# Minibinder substitutions against DNA polymerase III subunit alpha

The target was DNA polymerase III subunit alpha from Gammaproteobacteria, possibly a single domain of it.

Target sequence: MSTEDYLVKRAKEGLEERLAFLFPDEEERVKRRPEYDERLETELQVINQMGFPGYFLIVMEFIQWSKDNGVPVGPGRGSGAGSLVAYALKITGPRSAGI

Starting minibinder sequence: DEDYLDFDPKEEYEKYDTDKEAAKFLKKEKKKAKKAFEKAKKTGKITKKYVRDIMRMRELLPEFVPLMVDKLIAEEKANQ

A model of the two together, with the target as the first chain:
Amino acid sequence: MSTEDYLVKRAKEGLEERLAFLFPDEEERVKRRPEYDERLETELQVINQMGFPGYFLIVMEFIQWSKDNGVPVGPGRGSGAGSLVAYALKITGPRSAGI
Amino acid sequence: DEDYLDFDPKEEYEKYDTDKEAAKFLKKEKKKAKKAFEKAKKTGKITKKYVRDIMRMRELLPEFVPLMVDKLIAEEKANQ
Repeated sequence: MSTEDYLVKRAKEGLEERLAFLFPDEEERVKRRPEYDERLETELQVINQMGFPGYFLIVMEFIQWSKDNGVPVGPGRGSGAGSLVAYALKITGPRSAGI
Repeated sequence: DEDYLDFDPKEEYEKYDTDKEAAKFLKKEKKKAKKAFEKAKKTGKITKKYVRDIMRMRELLPEFVPLMVDKLIAEEKANQ
């Protein structure tokens, strides 16, 4: 599996989990899902076209490694809407949930 | 919250004439992050410098990507 395909897979899986958290009500989740899917797909296209899938995966892996090894890392800036892909991969926290 | 950048990432992105040039900046930062992370995994030890080198990517990617996406969308509208 290519790095590009792996990023797409992990981002889509992560978005599913994030949507269930953001919209616990199924009707609202179904209503909001198309705009999230569209934005995610657009970001993934840019990331993969620019050659960045490995960059996201390095950060995602480091955050998991930090948790597993008891290394404290901060939540980051978190001041505005960031990348939806980063949110889906749990690179950024709940403050990055908007689109 | 730790501040891992010495600059505003939006202001940094705006310095580059093209997204290709912005990507070269990100590539340099990615190399630093990868090197720092490989050393941390190999030694089981991480320093403030290694955390900073890796976490700079965590701060840069979520800022640059939406700007690139939004620029592309805006360019498409201007061409309609």

All structures and binding outcomes here were predicted by computer, and none was measured.

## Helix 2 and helix 3 at the target surface

The first variant, D19E, lengthened a helix 2 aspartate that rested against the target's M50. With D19E installed, the binder was predicted to be inferior to the starting design, which remained the incumbent. The glutamate only grazed M50, so its extra methylene may have carried it out of a snug fit.

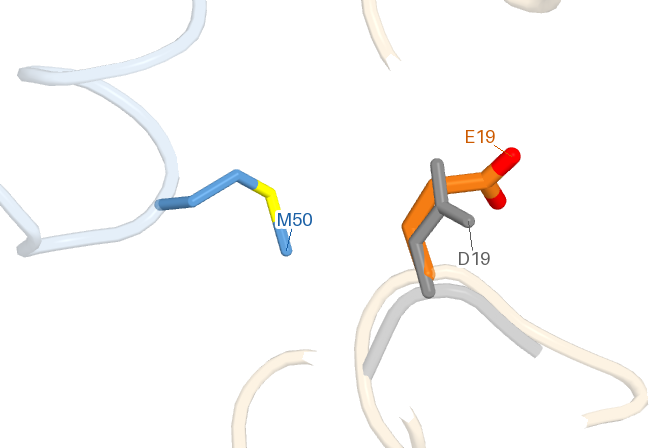
D19E near the target's M50, with the old side chain gray, the new one orange and target residues blue. These views use one predicted model apiece and draw its polar contacts as dashes; only those that persist from model to model count as bonds in the text.

F37L/M68I altered two hydrophobic binder residues: F37 in helix 2 lay against the target's E61, F62 and W65, and M68 in helix 3 against its V46 and F52. According to the prediction, this variant bound far worse than the incumbent. L37 no longer reached W65, and I68 lost F52. Both replacements probably fell short of these aromatic rings, though their effects could not be separated.

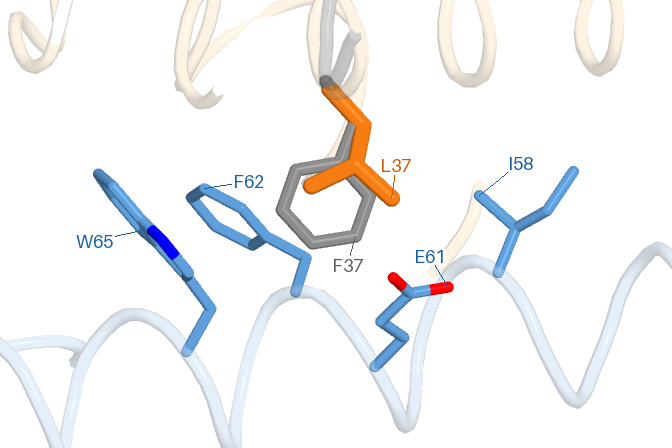
F37L beside the target's I58, E61, F62 and W65.

R58F replaced a helix 3 arginine that touched the target's V59, P75 and I91 and hydrogen-bonded to the backbone of G74, P75 and I91. The binder bearing R58F underperformed the incumbent by a wide predicted margin. The ring met the target's V59, I63 and I91, but the hydrogen bonds vanished. Backbone carbonyls in loops often need a donor, which arginine supplies and phenylalanine cannot.

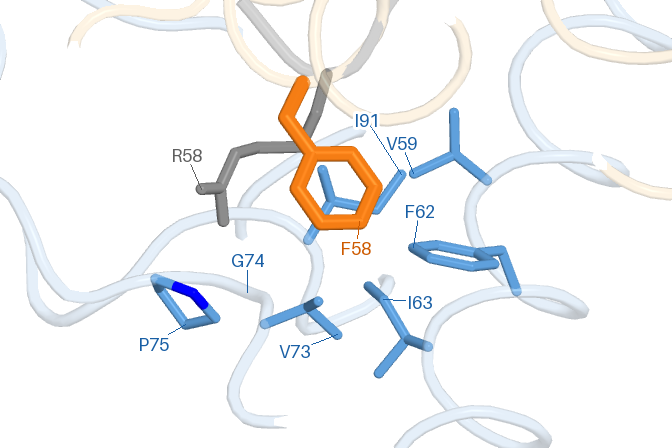
R58F among the target's V59, F62, I63, V73, G74, P75 and I91.

In D1E/A23I/K27I, the binder's N-terminal D1 had skimmed the target's P75 and G76, while in helix 2, A23 had touched its F52 and K27 had brushed Y55. Versus the incumbent, this variant was predicted to be the weaker binder. E1 made no lasting contact, I23 reached M50 and F52, and I27 settled against Y55. The binder's L26 lost F52, so the added bulk may have displaced existing packing.

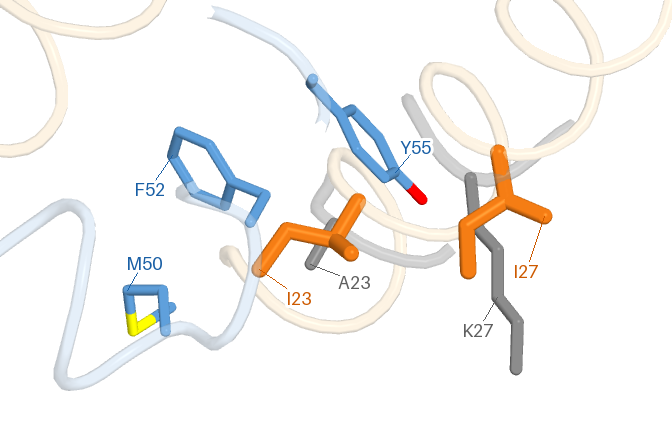
A23I and K27I facing the target's M50, F52 and Y55.

K30F/D70K changed a helix 2 lysine lying along the target's Y55 and I58, and a helix 3 aspartate salt-bridged to its R39. Once these substitutions were introduced, the binder became tighter in the prediction, and this variant became the incumbent. F30 kept both neighbors and added the target's G54, whereas K70 had no persistent partner. A ring plausibly suited this nonpolar patch better than lysine, although neither substitution was tried alone. The salt bridge was apparently dispensable in this combination.

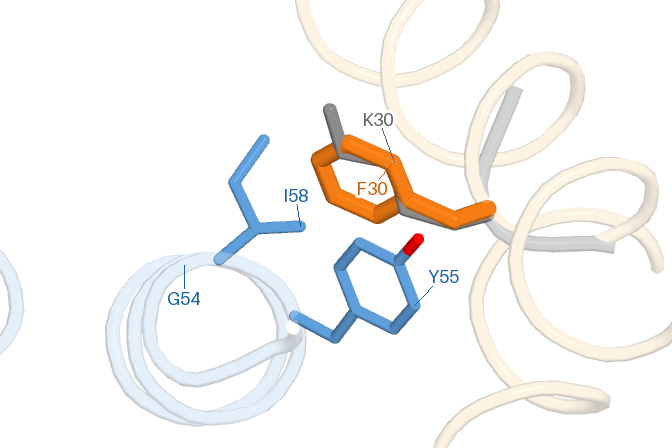
K30F against the target's G54, Y55 and I58.

## The binder's loops and the middle of helix 3

Y4F/I46N affected two binder loop residues: Y4 had lightly touched the target's V73 and G74, and I46 had nestled against its F62, W65 and V71. The predicted verdict was greatly worsened binding. The model could not place this variant reliably, leaving no new contacts to interpret. A polar amide in a hydrophobic cluster was the likelier culprit, but Y4F could not be excluded.

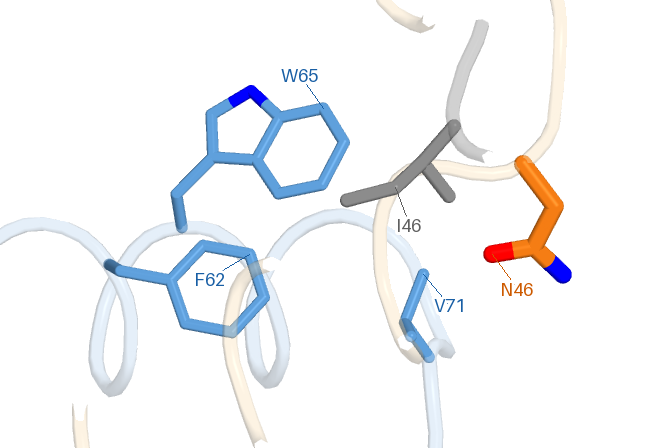
I46N near the target's F62, W65 and V71, with the variant overlaid on the earlier design's pose.

L61F enlarged a helix 3 leucine seated among the target's F52, Y55 and F56. With L61F installed, the binder was expected to be far inferior to the incumbent. F61 kept Y55 and F56 and gained V59 but lost F52, and the binder's I46 and M55 parted from the target's F62. The site seemed to select for shape as well as hydrophobicity.

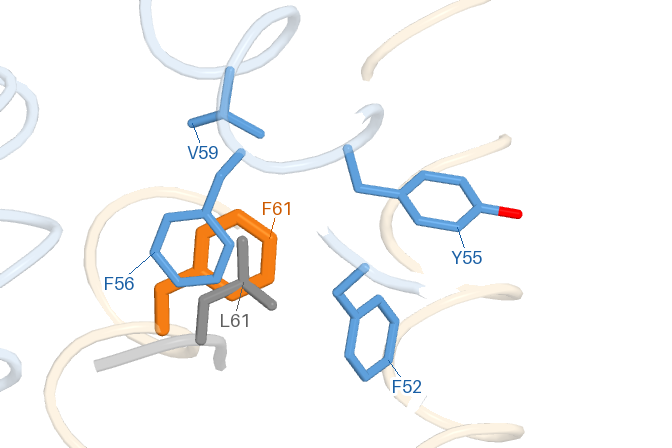
L61F among the target's F52, Y55, F56 and V59.

L61D/E63D changed the same leucine along with the binder's E63, which had no regular partner on the target. According to the prediction, the variant bound much worse than the incumbent. No trustworthy binding arrangement emerged. Burying a carboxylate among aromatic rings would be costly, and aspartate also favors helices poorly, so either substitution could have contributed.

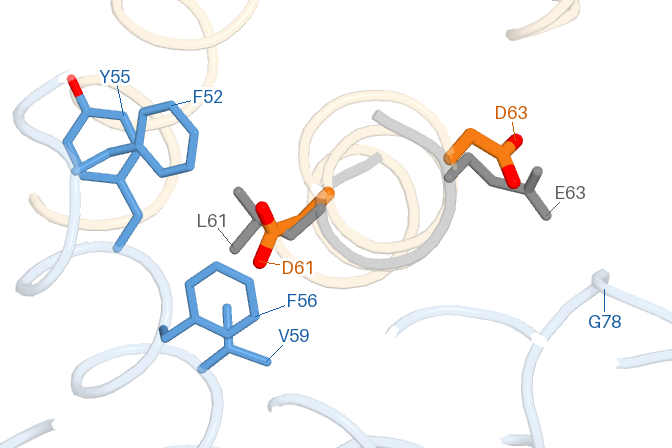
L61D and E63D near the target's F52, Y55, F56, V59 and G78, with the variant overlaid on the earlier design's pose.

D19E/L61N/P62A revisited the binder's D19, beside the target's M50, and L61, in the aromatic pocket, and also replaced P62, which touched the target's A86 and T92. The binder bearing all three fell far behind the incumbent in the prediction. It sat differently, with N61 against the target's I91, A62 just reaching R77 and E19 grazing M50. Losing the leucine's nonpolar fit was a plausible cause, though D19E had also been unfavorable alone.

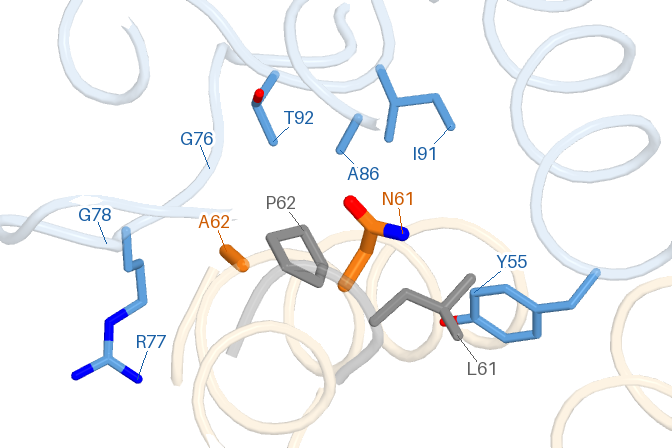
L61N and P62A with the target's Y55, G76, R77, G78, A86, I91 and T92.

## The flanks of the interface and the target's R77 loop

V69G removed a helix 3 side chain that lay against the target's R39, T42, E43 and V46. Versus the incumbent, the V69G variant was probably the weaker binder. The modelled binder moved, and G69 made only glancing contact with the target's V46 and M50. Glycine likely left a gap and made the helix more flexible.

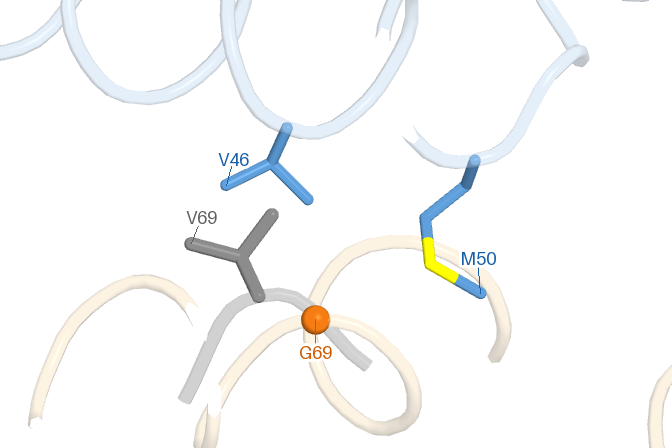
V69G near the target's V46 and M50, with the old binder overlaid on the new pose.

In D8N/K20V/M57E, the binder's loop residue D8 had been free of the target, K20 in helix 2 had brushed its M50, and M57 in helix 3 had leaned on its Y55. Once these were introduced, predicted binding became far weaker. The binder changed position, and none of the new side chains held a contact. Replacing methionine with a charge beside an aromatic surface may have mattered most, but this was not isolated.

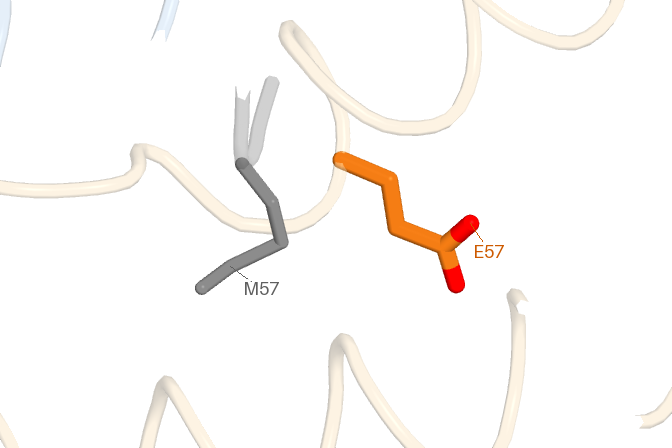
M57E, with the old binder overlaid on the new pose and no target residue close enough to draw.

L5F/E59D changed the binder's loop residue L5, which skimmed the target's R77, and E59 in helix 3, which touched its G76 and hydrogen-bonded to the R77 backbone. The computed verdict was worsened binding. F5 stayed marginal, while D59 formed a salt bridge with R77 in place of the backbone bond. An exposed ion pair may have been worth less than the bond that the longer glutamate could reach.

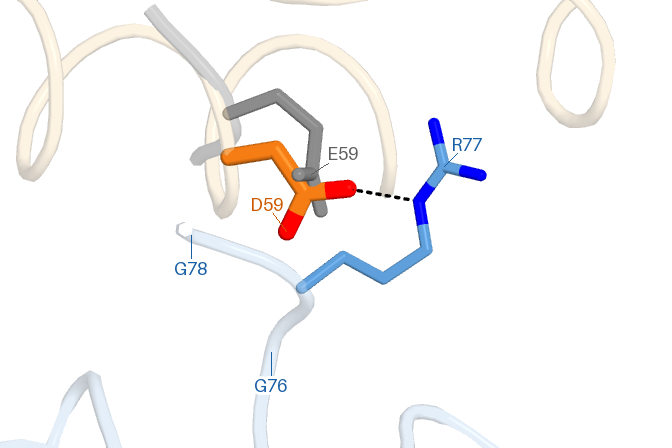
E59D beside the target's G76, R77 and G78.

L26Y/K27V/L72I involved the binder's L26, set against the target's F52 and Y55, and K27 and L72, which lightly touched Y55 and V46 respectively. With these installed, the binder was predicted to be far inferior to the incumbent. Y26 kept both aromatic partners, while V27 and I72 made firmer contacts. These local contacts did not explain the decline, though farther away the binder's I46 and M55 lost the target's F62.

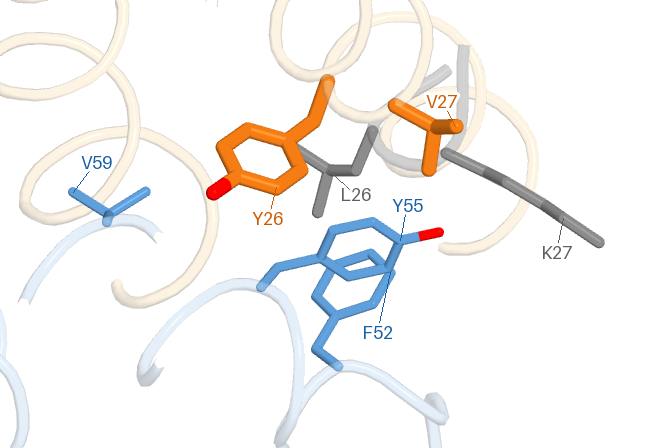
L26Y and K27V near the target's F52, Y55 and V59.

## The target's S83 region and aromatic surfaces

P66I replaced a helix 3 proline resting on the target's G82 and S83. According to the prediction, this variant bound better than the incumbent, and it took over that role. I66 kept the same partners, while distant contacts shifted, with the binder's K41 and Y50 meeting the target's W65. Those gains also appeared in poorer variants, so they explained little. Isoleucine restores the backbone NH that proline lacks and may have steadied the helix.

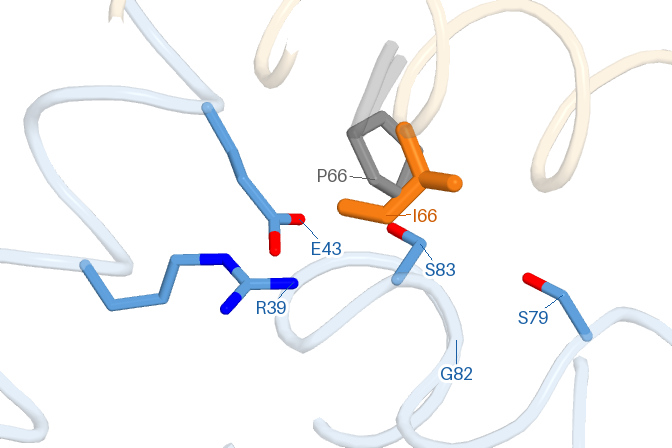
P66I with the target's R39, E43, S79, G82 and S83.

In E2K/F30I/L61A, the binder's E2 had grazed the target's R77, F30 had covered its Y55 and I58, and L61 had touched its F52, Y55, F56 and V59. The binder bearing these substitutions was predicted to underperform the incumbent badly. K2 made no lasting contact and I30 kept both partners, but A61 lost F52 and V59. An underfilled pocket was a likely cause, in keeping with the other replacements of L61.

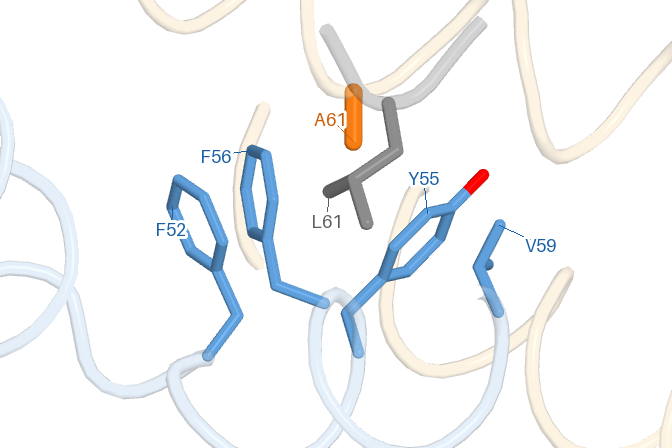
L61A among the target's F52, Y55, F56 and V59.

F37W/P62I/A74E changed the binder's F37, against the target's E61, F62 and W65, its P62, against A86, and its A74, which lay clear of the target. Versus the incumbent, this variant was probably the stronger binder, and it was carried forward. W37 added the target's I58, I62 added S83, and E74 remained free. A broader ring and removal of another helical proline were both plausible benefits, but neither was tested alone.

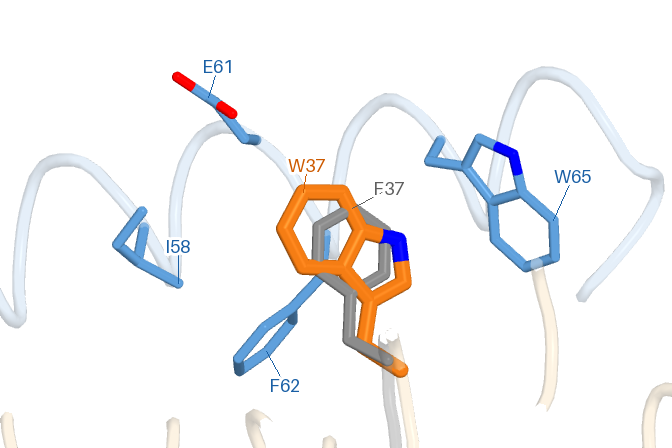
F37W against the target's I58, E61, F62 and W65.

A23V/E59R altered the binder's A23, touching the target's F52, and E59, hydrogen-bonded to the backbone of its R77. Once both were introduced, the modelled binder became much weaker than the incumbent. V23 still touched F52, but R59 found no stable partner. Arginine probably failed as a hydrogen-bond acceptor and may have been repelled by R77, although A23V could have contributed.

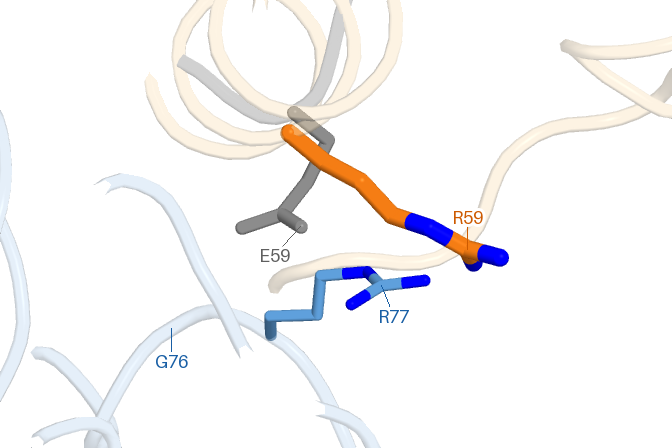
E59R beside the target's G76 and R77.

## The interface as a whole

The best design combined K30F/D70K, P66I and F37W/P62I/A74E. It was predicted to bind far better than the starting design, with a confidently modelled interface.

Final sequence: DEDYLDFDPKEEYEKYDTDKEAAKFLKKEFKKAKKAWEKAKKTGKITKKYVRDIMRMRELLIEFVILMVKKLIEEEKANQ

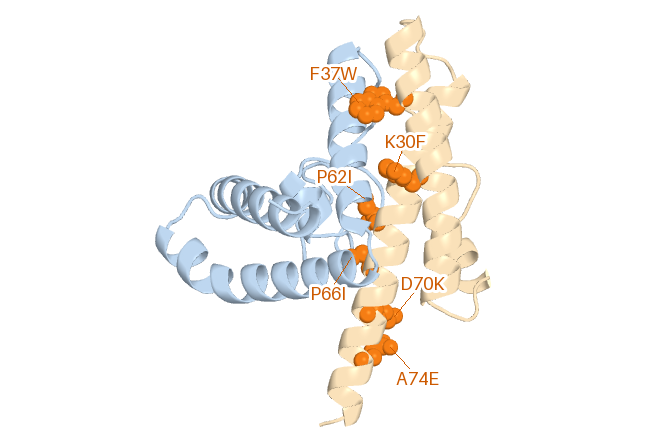
The final complex, with the target pale blue, the binder pale orange and side chains that differ from the start as orange spheres.

The predictions favored well-fitted hydrophobic packing joined to hydrogen bonds with the target's loop backbone. At binder position 61, they favored leucine among the target's F52, Y55, F56 and V59, since every variant with a larger, smaller or polar replacement fared far worse. They also favored arginine at binder position 58, bonded to the backbone of the target's V73, G74 and I91, and glutamate at 59, bonded to that of R77.

Around this center, the preferred binder had aromatic rings at 30 and 37, covering the target from Y55 to W65, and isoleucine in place of proline at 62 and 66, near its S83. It retained D19 and nonpolar side chains at 46, 57, 68 and 69. Of these preferences, only those at 19, 58, 61, 66 and 69 rested on single substitutions.

The predictions argued against putting polar groups into the hydrophobic patches, shrinking the side chains that filled them, or giving up backbone hydrogen bonds for a ring or a salt bridge. Added bulk at binder positions 23, 26 and 27, or branching there, appeared only in poorer variants, so a new contact alone was no guarantee of better predicted binding.